Biochemist: The target is a CBS domain-containing protein from Bacillota, with this sequence: MKSVKDIMTSDVSICHTNDQLSDAASMMKEKNVGAIPVCDDQGNLMGMVTDRDLVIRGYAAKKPDSTPIQQVMSDRMYSCTPDCSLEEASRIMAEHQVRRLPVVENGKLSGILSLGDLSTEEMSDHAAGVALQDISERPEVH

The starting binder is an antibody Fv: VH: EVQLQQSGTVLARPGTSVKMSCKASGYTLKEYATHWVKQRPGQGLEWIGSIHLSLRSRNYKQKFKGKAKLTAVTSASTAYMEVNSLTNEDSAVYYCTRMSSSRYDYYWGQGTLVTVSA VL: DIQMTQTTSSLSASLGDRVTIGCRASQDIGTSLNWYQQKPDGAVRLLIYYANELASGVPSRFSGSGSGTHFSLTISNLEQEDIGTYFCHQHNNRLYTFGSGTKLEIK

Backbone model:
């Protein structure tokens, strides 16, 4: 039975709490992602910073580029464990309407699970089917 | 409205344990850390530890490892702290708080007074 | 653990005064420092977060400054309601620590 650790990305690009807003923006551009995990010096997951956070809480609030990321990031957290089933991970992603789910063990970041990781798995895994249905609902092109 | 409602005053004997509660309303408990803070009479605030259910993390100040146990029940929207092997040094007011590294959401319970006496 | 030092344990001042309360960290914590007020009845309120940001509903006569290892809280135009004990708090890592507090009395 496959679990999240079998398909997650374990070499995760992260920011640190005292990195600058511009560092987060550069990493989002470089990695082509809209959300980056934020950790402390000991690898504890402190939050996620999003491109929306940078715009609304950074730029619109007139924060200098040198502002520490932790001042604008969200501390509302959702995650799963490495042993989490793909079905459970899909439910969490659907519940929070997210495309990237941090994978943690005892508060430390172990990896990142993306919607793409789930969709790459075999079609017989109905956990991947549930997440794709909820997140992938888009207007059909006729 | 976010509120943290703590359980009432406890009178306890040395060597026993106490379990106190912190009921959260106005938010989803499992999505945020709940912190616990001790204050002895006439003394300052001392951080005990934190629990975050979604992160599956518990953090303790070293002196409280094995002394305090943090738990929570999502369906009851309640965090708990148990302090074991009580001594006079454990007589204090204990606060629960949603005290975050985030800039916007700080809420404190009213405190639970614990008095340890023979 | 990161140690937080408030060298002034108590401070006496008059209404309308400007007071400054200091806090020192044992290592560089950037701006990861909050200030709390504890009223005489035990109630705790956030005043300042991230060294210099005013919390919601806090009067503008409160201000914070500093970064790295040296921080201060300033109260201008001291009012009767400002009686209480003021604590600094570092949140640079998950092992939070508080300063010992500075008790403010009005005389």
């Amino acid at each position: 039975m496959k679990s999240v650790k079998d398909i997650m990305t374990s070499d995760v690009s992260i920011c640190h709490t005292n990195d600058q807003l511009s560092d987060a923006a550069s990493m989002m551009k470089e990695k082509n992602v809209g959300a980056i995990p934020v950790c402390d010096d000991q690898g504890n997951l402190m939050g996620m910073v999003t491109d929306r956070d940078l715009v609304i809480r950074g730029y619109a609030a007139k924060k200098p580029d040198s502002t520490p990321i932790q001042q604008v990031m969200s501390d509302r957290m959702y995650s799963c464990t490495p042993d989490c089933s793909l079905e459970e991970a899909s439910r969490i992603m659907a519940e929070h309407q997210v495309r990237r789910l941090p994978v943690v063990e005892n508060g430390k970041l172990s990896g990142i699970l993306s919607l793409g990781d789930l969709s790459t798995e075999e079609m017989s895994d109905h956990a991947a089917g549930v997440a794709l249905q909820d997140i992938s609902e888009r207007p059909e092109v006729h | 409205e976010v509120q943290l409602q703590q359980s009432g005053t406890v009178l306890a004997r040395p060597g026993t344990s106490v379990k106190m509660s912190c009921k959260a309303s106005g938010y989803t408990l499992k999505e945020y850390a709940t912190h616990w803070v001790k204050q002895r009479p006439g003394q300052g605030l001392e951080w005990i530890g934190s629990i975050h259910l979604s992160l599956r993390s518990r953090n303790y100040k070293q002196k409280f490892k094995g002394k305090a146990k943090l738990t929570a029940v999502t369906s009851a929207s309640t965090a708990y702290m148990e302090v074991n092997s009580l001594t006079n040094e454990d007589s204090a007011v204990y606060y629960c708080t949603r005290m975050s590294s985030s800039r916007y959401d700080y809420y404190w319970g009213q405190g639970t007074l614990v008095t340890v006496s023979a | 653990d990161i140690q937080m030092t408030q060298t002034t344990s108590s401070l006496s001042a008059s209404l309308g005064d400007r007071v400054t309360i200091g806090c020192r960290a044992s290592q560089d914590i950037g701006t990861s420092l909050n200030w709390y007020q504890q009223k005489p009845d035990g109630a705790v309120r956030l005043l300042i977060y991230y060294a210099n940001e005013l919390a919601s509903g806090v009067p503008s006569r409160f201000s914070g400054s500093g970064s790295g290892t040296h921080f201060s809280l300033t109260i201008s135009n001291l009012e009767q309601e400002d009686i209480g004990t003021y604590f600094c708090h570092q949140h640079n890592n998950r092992l939070y620590t508080f300063g010992s507090g500075t008790k403010l009395e009005i005389k």

Where do they meet?

Structural biologist: Mostly on target loops, around N18, D40 to N44 and M73 to S79, plus helical Q70 and Q71. Structures and changes in binding alike are predictions here, not measurements. Numbering runs sequentially along each chain, and I call binder residues heavy or light.

Biochemist: Will heavy E31Y and Y32F, with light N93Y, let the binder engage the target more strongly?

Structural biologist: No, less strongly, by prediction. In CDR-H1, heavy E31 forms a salt bridge with target R76, and heavy Y32 rests against that arginine; light N93 only grazes target D40. Losing the charge pair may hurt, but the variant has no reliable pose to check.

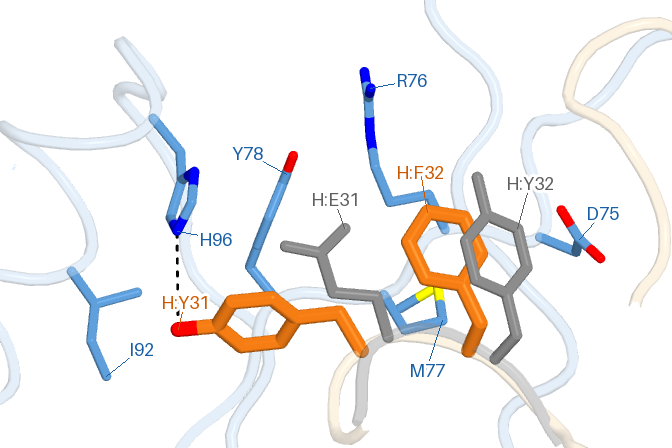
Heavy E31Y and Y32F near target R76, M77 and H96, with old side chains gray, new ones orange and target residues blue. Here and below, any dashes link polar atoms that lie close in one sampled model; some don't hold up in repeat predictions, and the text doesn't count them.

Biochemist: Briefly: heavy E31L plus light R94K, and predicted binding?

Structural biologist: Greatly impaired. Leucine cannot pair with target R76, while lysine keeps the charge of light R94, which lies against target N44. The salt bridge is again a suspect, though the new contacts are uncertain.

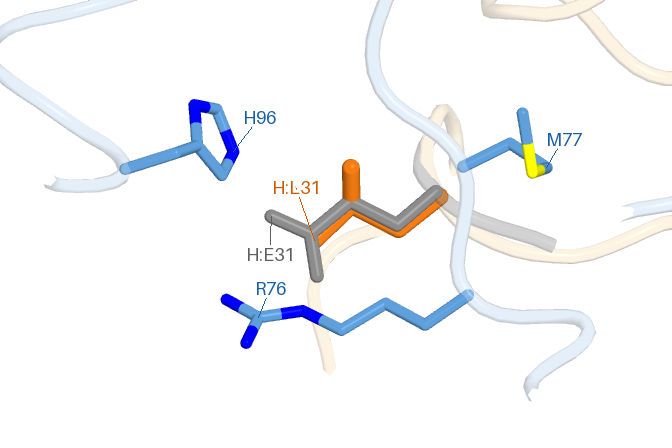
Heavy E31L, laid onto the earlier pose, with target R76, M77 and H96.

Biochemist: Evaluate the effect on affinity of heavy H52N and S54L with light N92G.

Structural biologist: Predicted affinity falls sharply. Heavy H52 skims target D75 and M77, heavy S54 makes a backbone hydrogen bond with target S79, and light N92 hydrogen-bonds to target N18. With no dependable model of the variant, I cannot divide the blame.

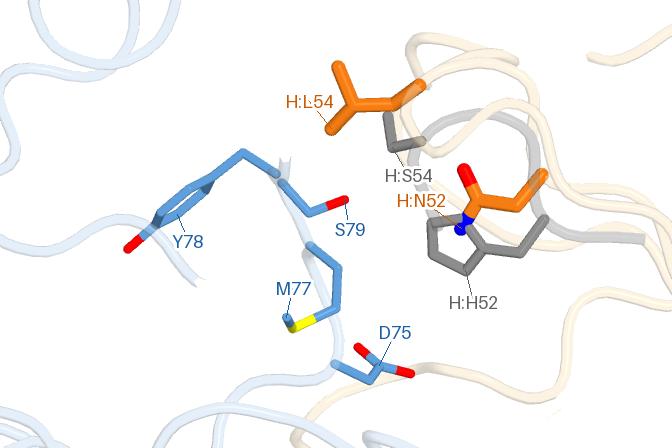
Heavy S54L and H52N, laid onto the earlier pose, near target D75, M77 and S79.

Biochemist: Is light R94V an upgrade or a downgrade?

Structural biologist: A large predicted upgrade, and it becomes the current lead. Valine, in CDR-L3, still lies against target N44 and adds a backbone hydrogen bond to target D40. Light N92 gains hydrogen bonds to target T17, heavy S102 gains one to target D75, and heavy D105 no longer sits close to that like charge. A compact side chain probably lets the loop seat better.

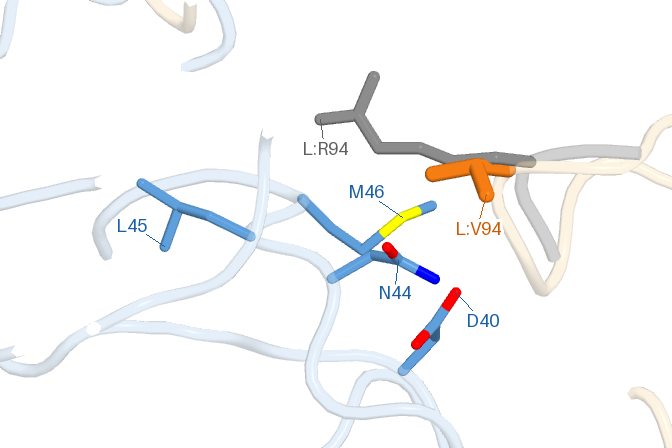
Light R94V with target D40, N44 and M46.

Biochemist: True or false: against the current lead, heavy S54K and Y104K with light N92A change binding very little.

Structural biologist: False; predicted binding deteriorates badly, with no trustworthy pose. Alanine lacks the amide of light N92, a hydrogen-bond partner of target T17. The lysines add positive charge near target S79 and K63, the latter potentially repulsive. Any of these could matter.

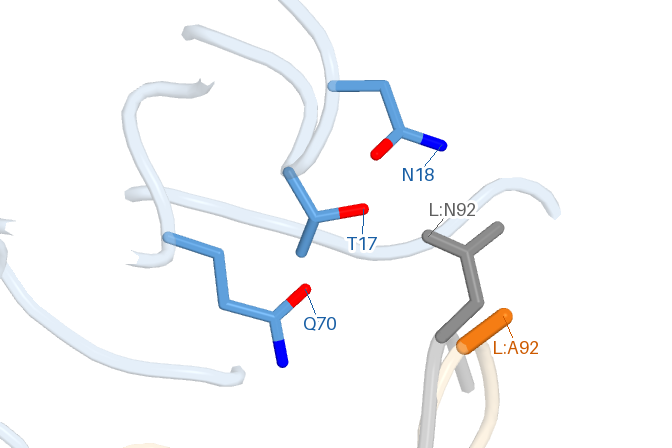
Light N92A with target T17, N18 and Q70.

Biochemist: Will light Q27N and V94N strengthen engagement?

Structural biologist: No, it is expected to be far weaker. Light Q27 merely brushes target D41, whereas light V94 holds target D40 and N44. That points toward the valine's loss, but the variant cannot be placed with confidence.

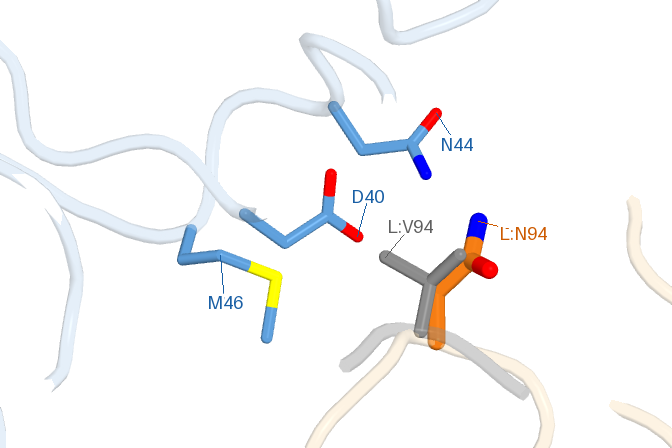
Light V94N with target D40, N44 and M46.

Biochemist: And light V94N alone, in brief?

Structural biologist: It severely impairs predicted binding by itself. Asparagine still meets target N44, but the backbone bond to target D40 goes, as do light N92's bonds to target T17. A hydrogen bond from heavy E31 to target H96 does not compensate. Small size is apparently insufficient; valine's branched, nonpolar shape seems to matter.

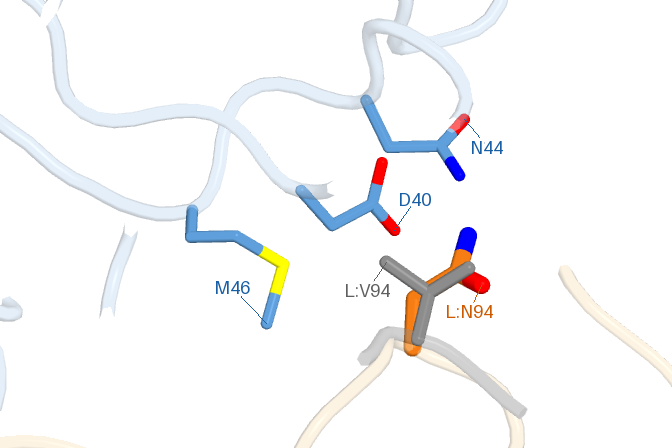
Light V94N beside target D40, N44 and M46.

Biochemist: How do heavy S57A and light N92Y affect affinity?

Structural biologist: Predicted affinity increases, and both join the current lead. Heavy 57 grazes target N106 and G107 before and after. Light 92 trades hydrogen bonds with target T17 for a ring lying against target N18 and D41. That broad contact is a plausible cause, though the edits are not separated.

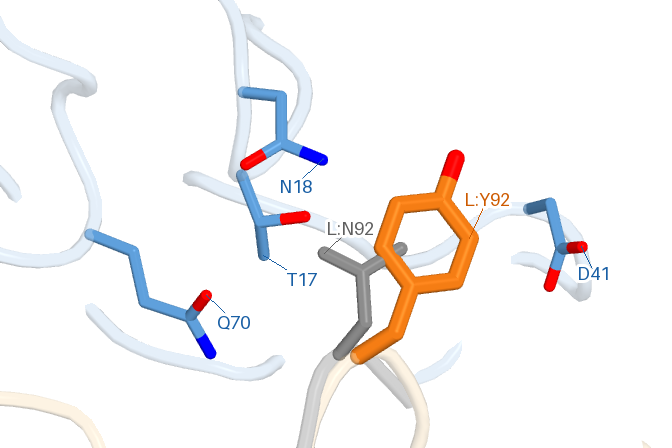
Light N92Y with target T17, N18 and D41.

Biochemist: Light Y92K: upgrade or downgrade?

Structural biologist: A predicted downgrade. Lysine gains a salt bridge with target D41 but gives up the ring's packing on target N18 and D41. A flexible charge pair, competing with water, is presumably worth less here.

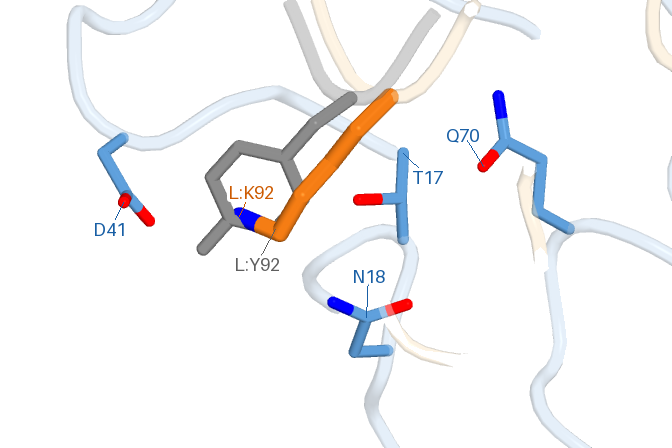
Light Y92K with target N18 and D41.

Biochemist: True or false: light I29V with V94P makes little difference.

Structural biologist: False; modelled binding deteriorates greatly. In CDR-L1, light 29 loses its backbone bond to target N18. Proline, which has no backbone NH, only grazes target D40 where valine hydrogen-bonded. Other contacts with target D40, Q70 and D75 also vanish, suggesting a wider shift that either edit could cause.

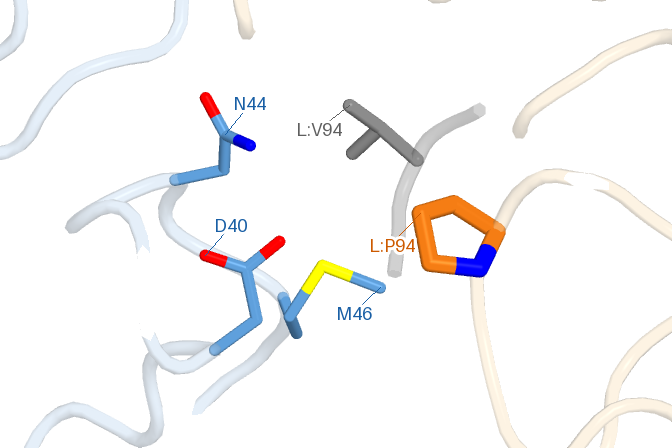
Light V94P with target D40, N44 and M46.

Biochemist: Will heavy R103Q with light Y92R and V94Y give a stronger hold?

Structural biologist: No, a weaker one is predicted. Glutamine removes a like-charge pairing between heavy R103 in CDR-H3 and target R57. Light R92 hydrogen-bonds to target N18 and forms a salt bridge with target D41. But the ring packing at light 92 is gone, and light Y94 meets target N44 without the backbone bond to target D40. Those losses may outweigh the gains.

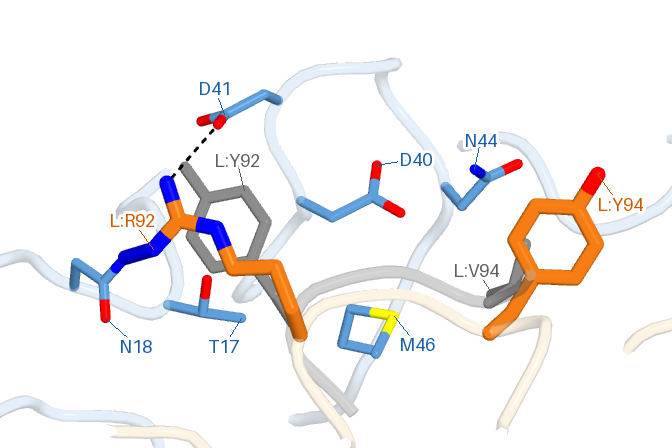
Light Y92R and V94Y with target N18, D40, D41 and N44.

Biochemist: Briefly: heavy Y32K with light Y50R and H91Y?

Structural biologist: They greatly impair predicted binding and leave the pose unresolved. Heavy Y32 lies against target D75 and R76, where lysine would meet mixed charges. Light Y50 and H91 both hydrogen-bond with target Q70, so two patches are altered at once.

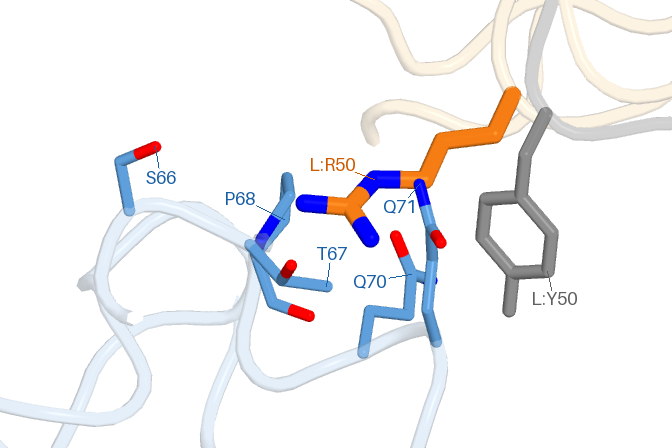
Light Y50R, laid onto the earlier pose, with target P68, Q70 and Q71.

Biochemist: Evaluate light Y50N.

Structural biologist: No discernible effect on predicted affinity, so the current lead stays. Tyrosine, in CDR-L2, covers target Q70 and Q71 and hydrogen-bonds to the former's backbone. Asparagine keeps only the contact with target Q71, which suggests the rest is dispensable.

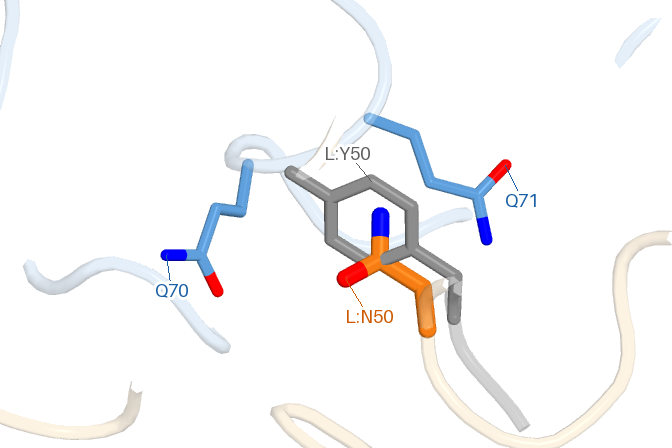
Light Y50N with target Q70 and Q71.

Biochemist: Is heavy L55N with light G30E and S32P an upgrade or a downgrade?

Structural biologist: A steep predicted downgrade, without a credible pose. Heavy L55 in CDR-H2 nestles against target M77 and V104, a greasy patch ill suited to asparagine. Light G30 skims target N18, and light S32 hydrogen-bonds to target Q70. Replacing them could also distort their loop, so the cause stays open.

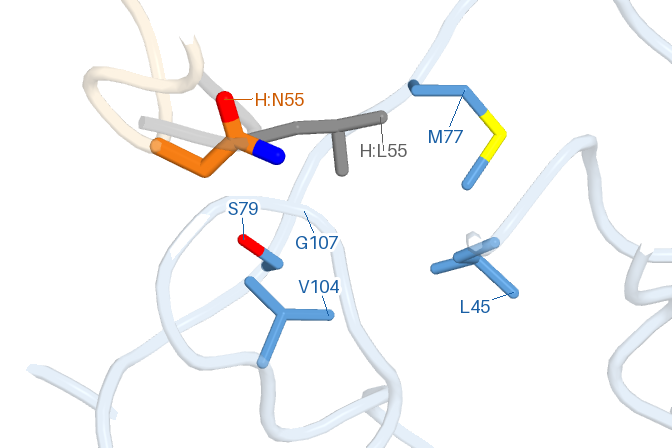
Heavy L55N, laid onto the earlier pose, with target M77, V104 and G107.

Biochemist: True or false: light I29L with Y50R leaves binding nearly unchanged.

Structural biologist: False; computed binding deteriorates. Leucine keeps the backbone bond to target N18, and arginine reproduces tyrosine's contacts with target Q70 and Q71. Light Y92 does slip off target N18, but the edited residues' own contacts don't explain the decline.

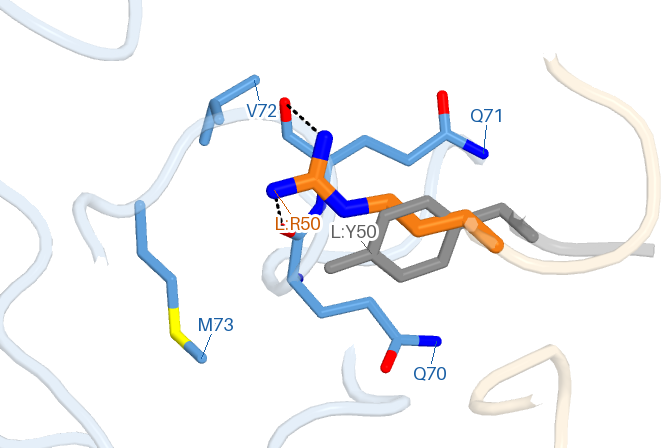
Light Y50R with target Q70, Q71 and M73.

Biochemist: Will heavy R56G and R103E with light Y50W let the binder engage more strongly?

Structural biologist: Yes, more strongly in the prediction, and all three enter the current lead. Heavy 56 leaves target T81 and grazes target N106 and G107. Heavy 103 sheds its like-charge pairing with target R57 and just reaches target D75. Tryptophan spreads over target P68 as well as Q70 and Q71. Light N93 gains a hydrogen bond to target D41, while light 32, 50 and 91 lose theirs to target Q70. Broader packing and less repulsion may both help, but no edit is isolated.

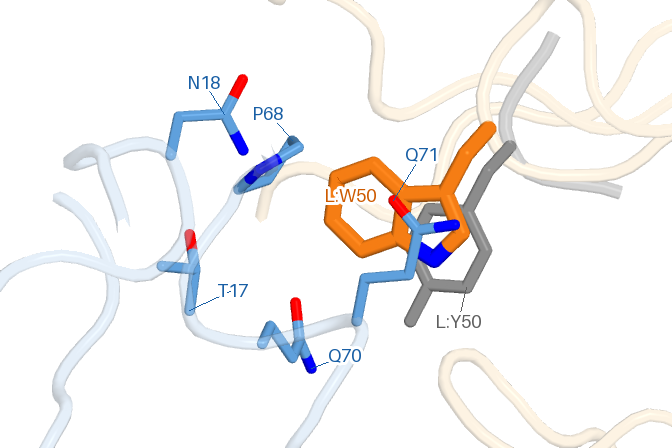
Light Y50W with target P68, Q70 and Q71.

Biochemist: Which design is best overall?

Structural biologist: That one, with a confident modelled interface and far better predicted binding than the start. It carries heavy R56G, S57A and R103E, and light Y50W, N92Y and R94V: VH: EVQLQQSGTVLARPGTSVKMSCKASGYTLKEYATHWVKQRPGQGLEWIGSIHLSLGARNYKQKFKGKAKLTAVTSASTAYMEVNSLTNEDSAVYYCTRMSSSEYDYYWGQGTLVTVSA VL: DIQMTQTTSSLSASLGDRVTIGCRASQDIGTSLNWYQQKPDGAVRLLIYWANELASGVPSRFSGSGSGTHFSLTISNLEQEDIGTYFCHQHYNVLYTFGSGTKLEIK

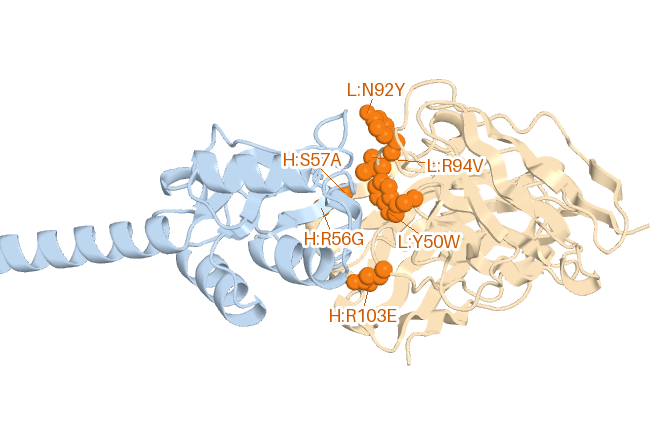
The whole final complex, target pale blue and binder pale orange, with side chains that differ from the start as orange spheres.

Biochemist: So what does this target want?

Structural biologist: The predictions most clearly favor valine at light 94, against target N44 and M46 with its backbone bonded to target D40, and tyrosine at light 92, over target N18 and D41. Light 50 tolerates asparagine, though the best design has tryptophan there.

That design also keeps acidic heavy E31 and aromatic heavy Y32 at target R76, nonpolar heavy L55 on target M77 and V104, and heavy serines 100 to 102 hydrogen-bonded to target D75. Light E53 pairs with target K63. None of these is tested alone.

The predictions disfavor arginine or asparagine at light 94 and lysine at light 92, despite its salt bridge. From combined edits only, they also caution against proline or tyrosine at light 94, arginine at light 50 or 92, and removing the charge at heavy 31.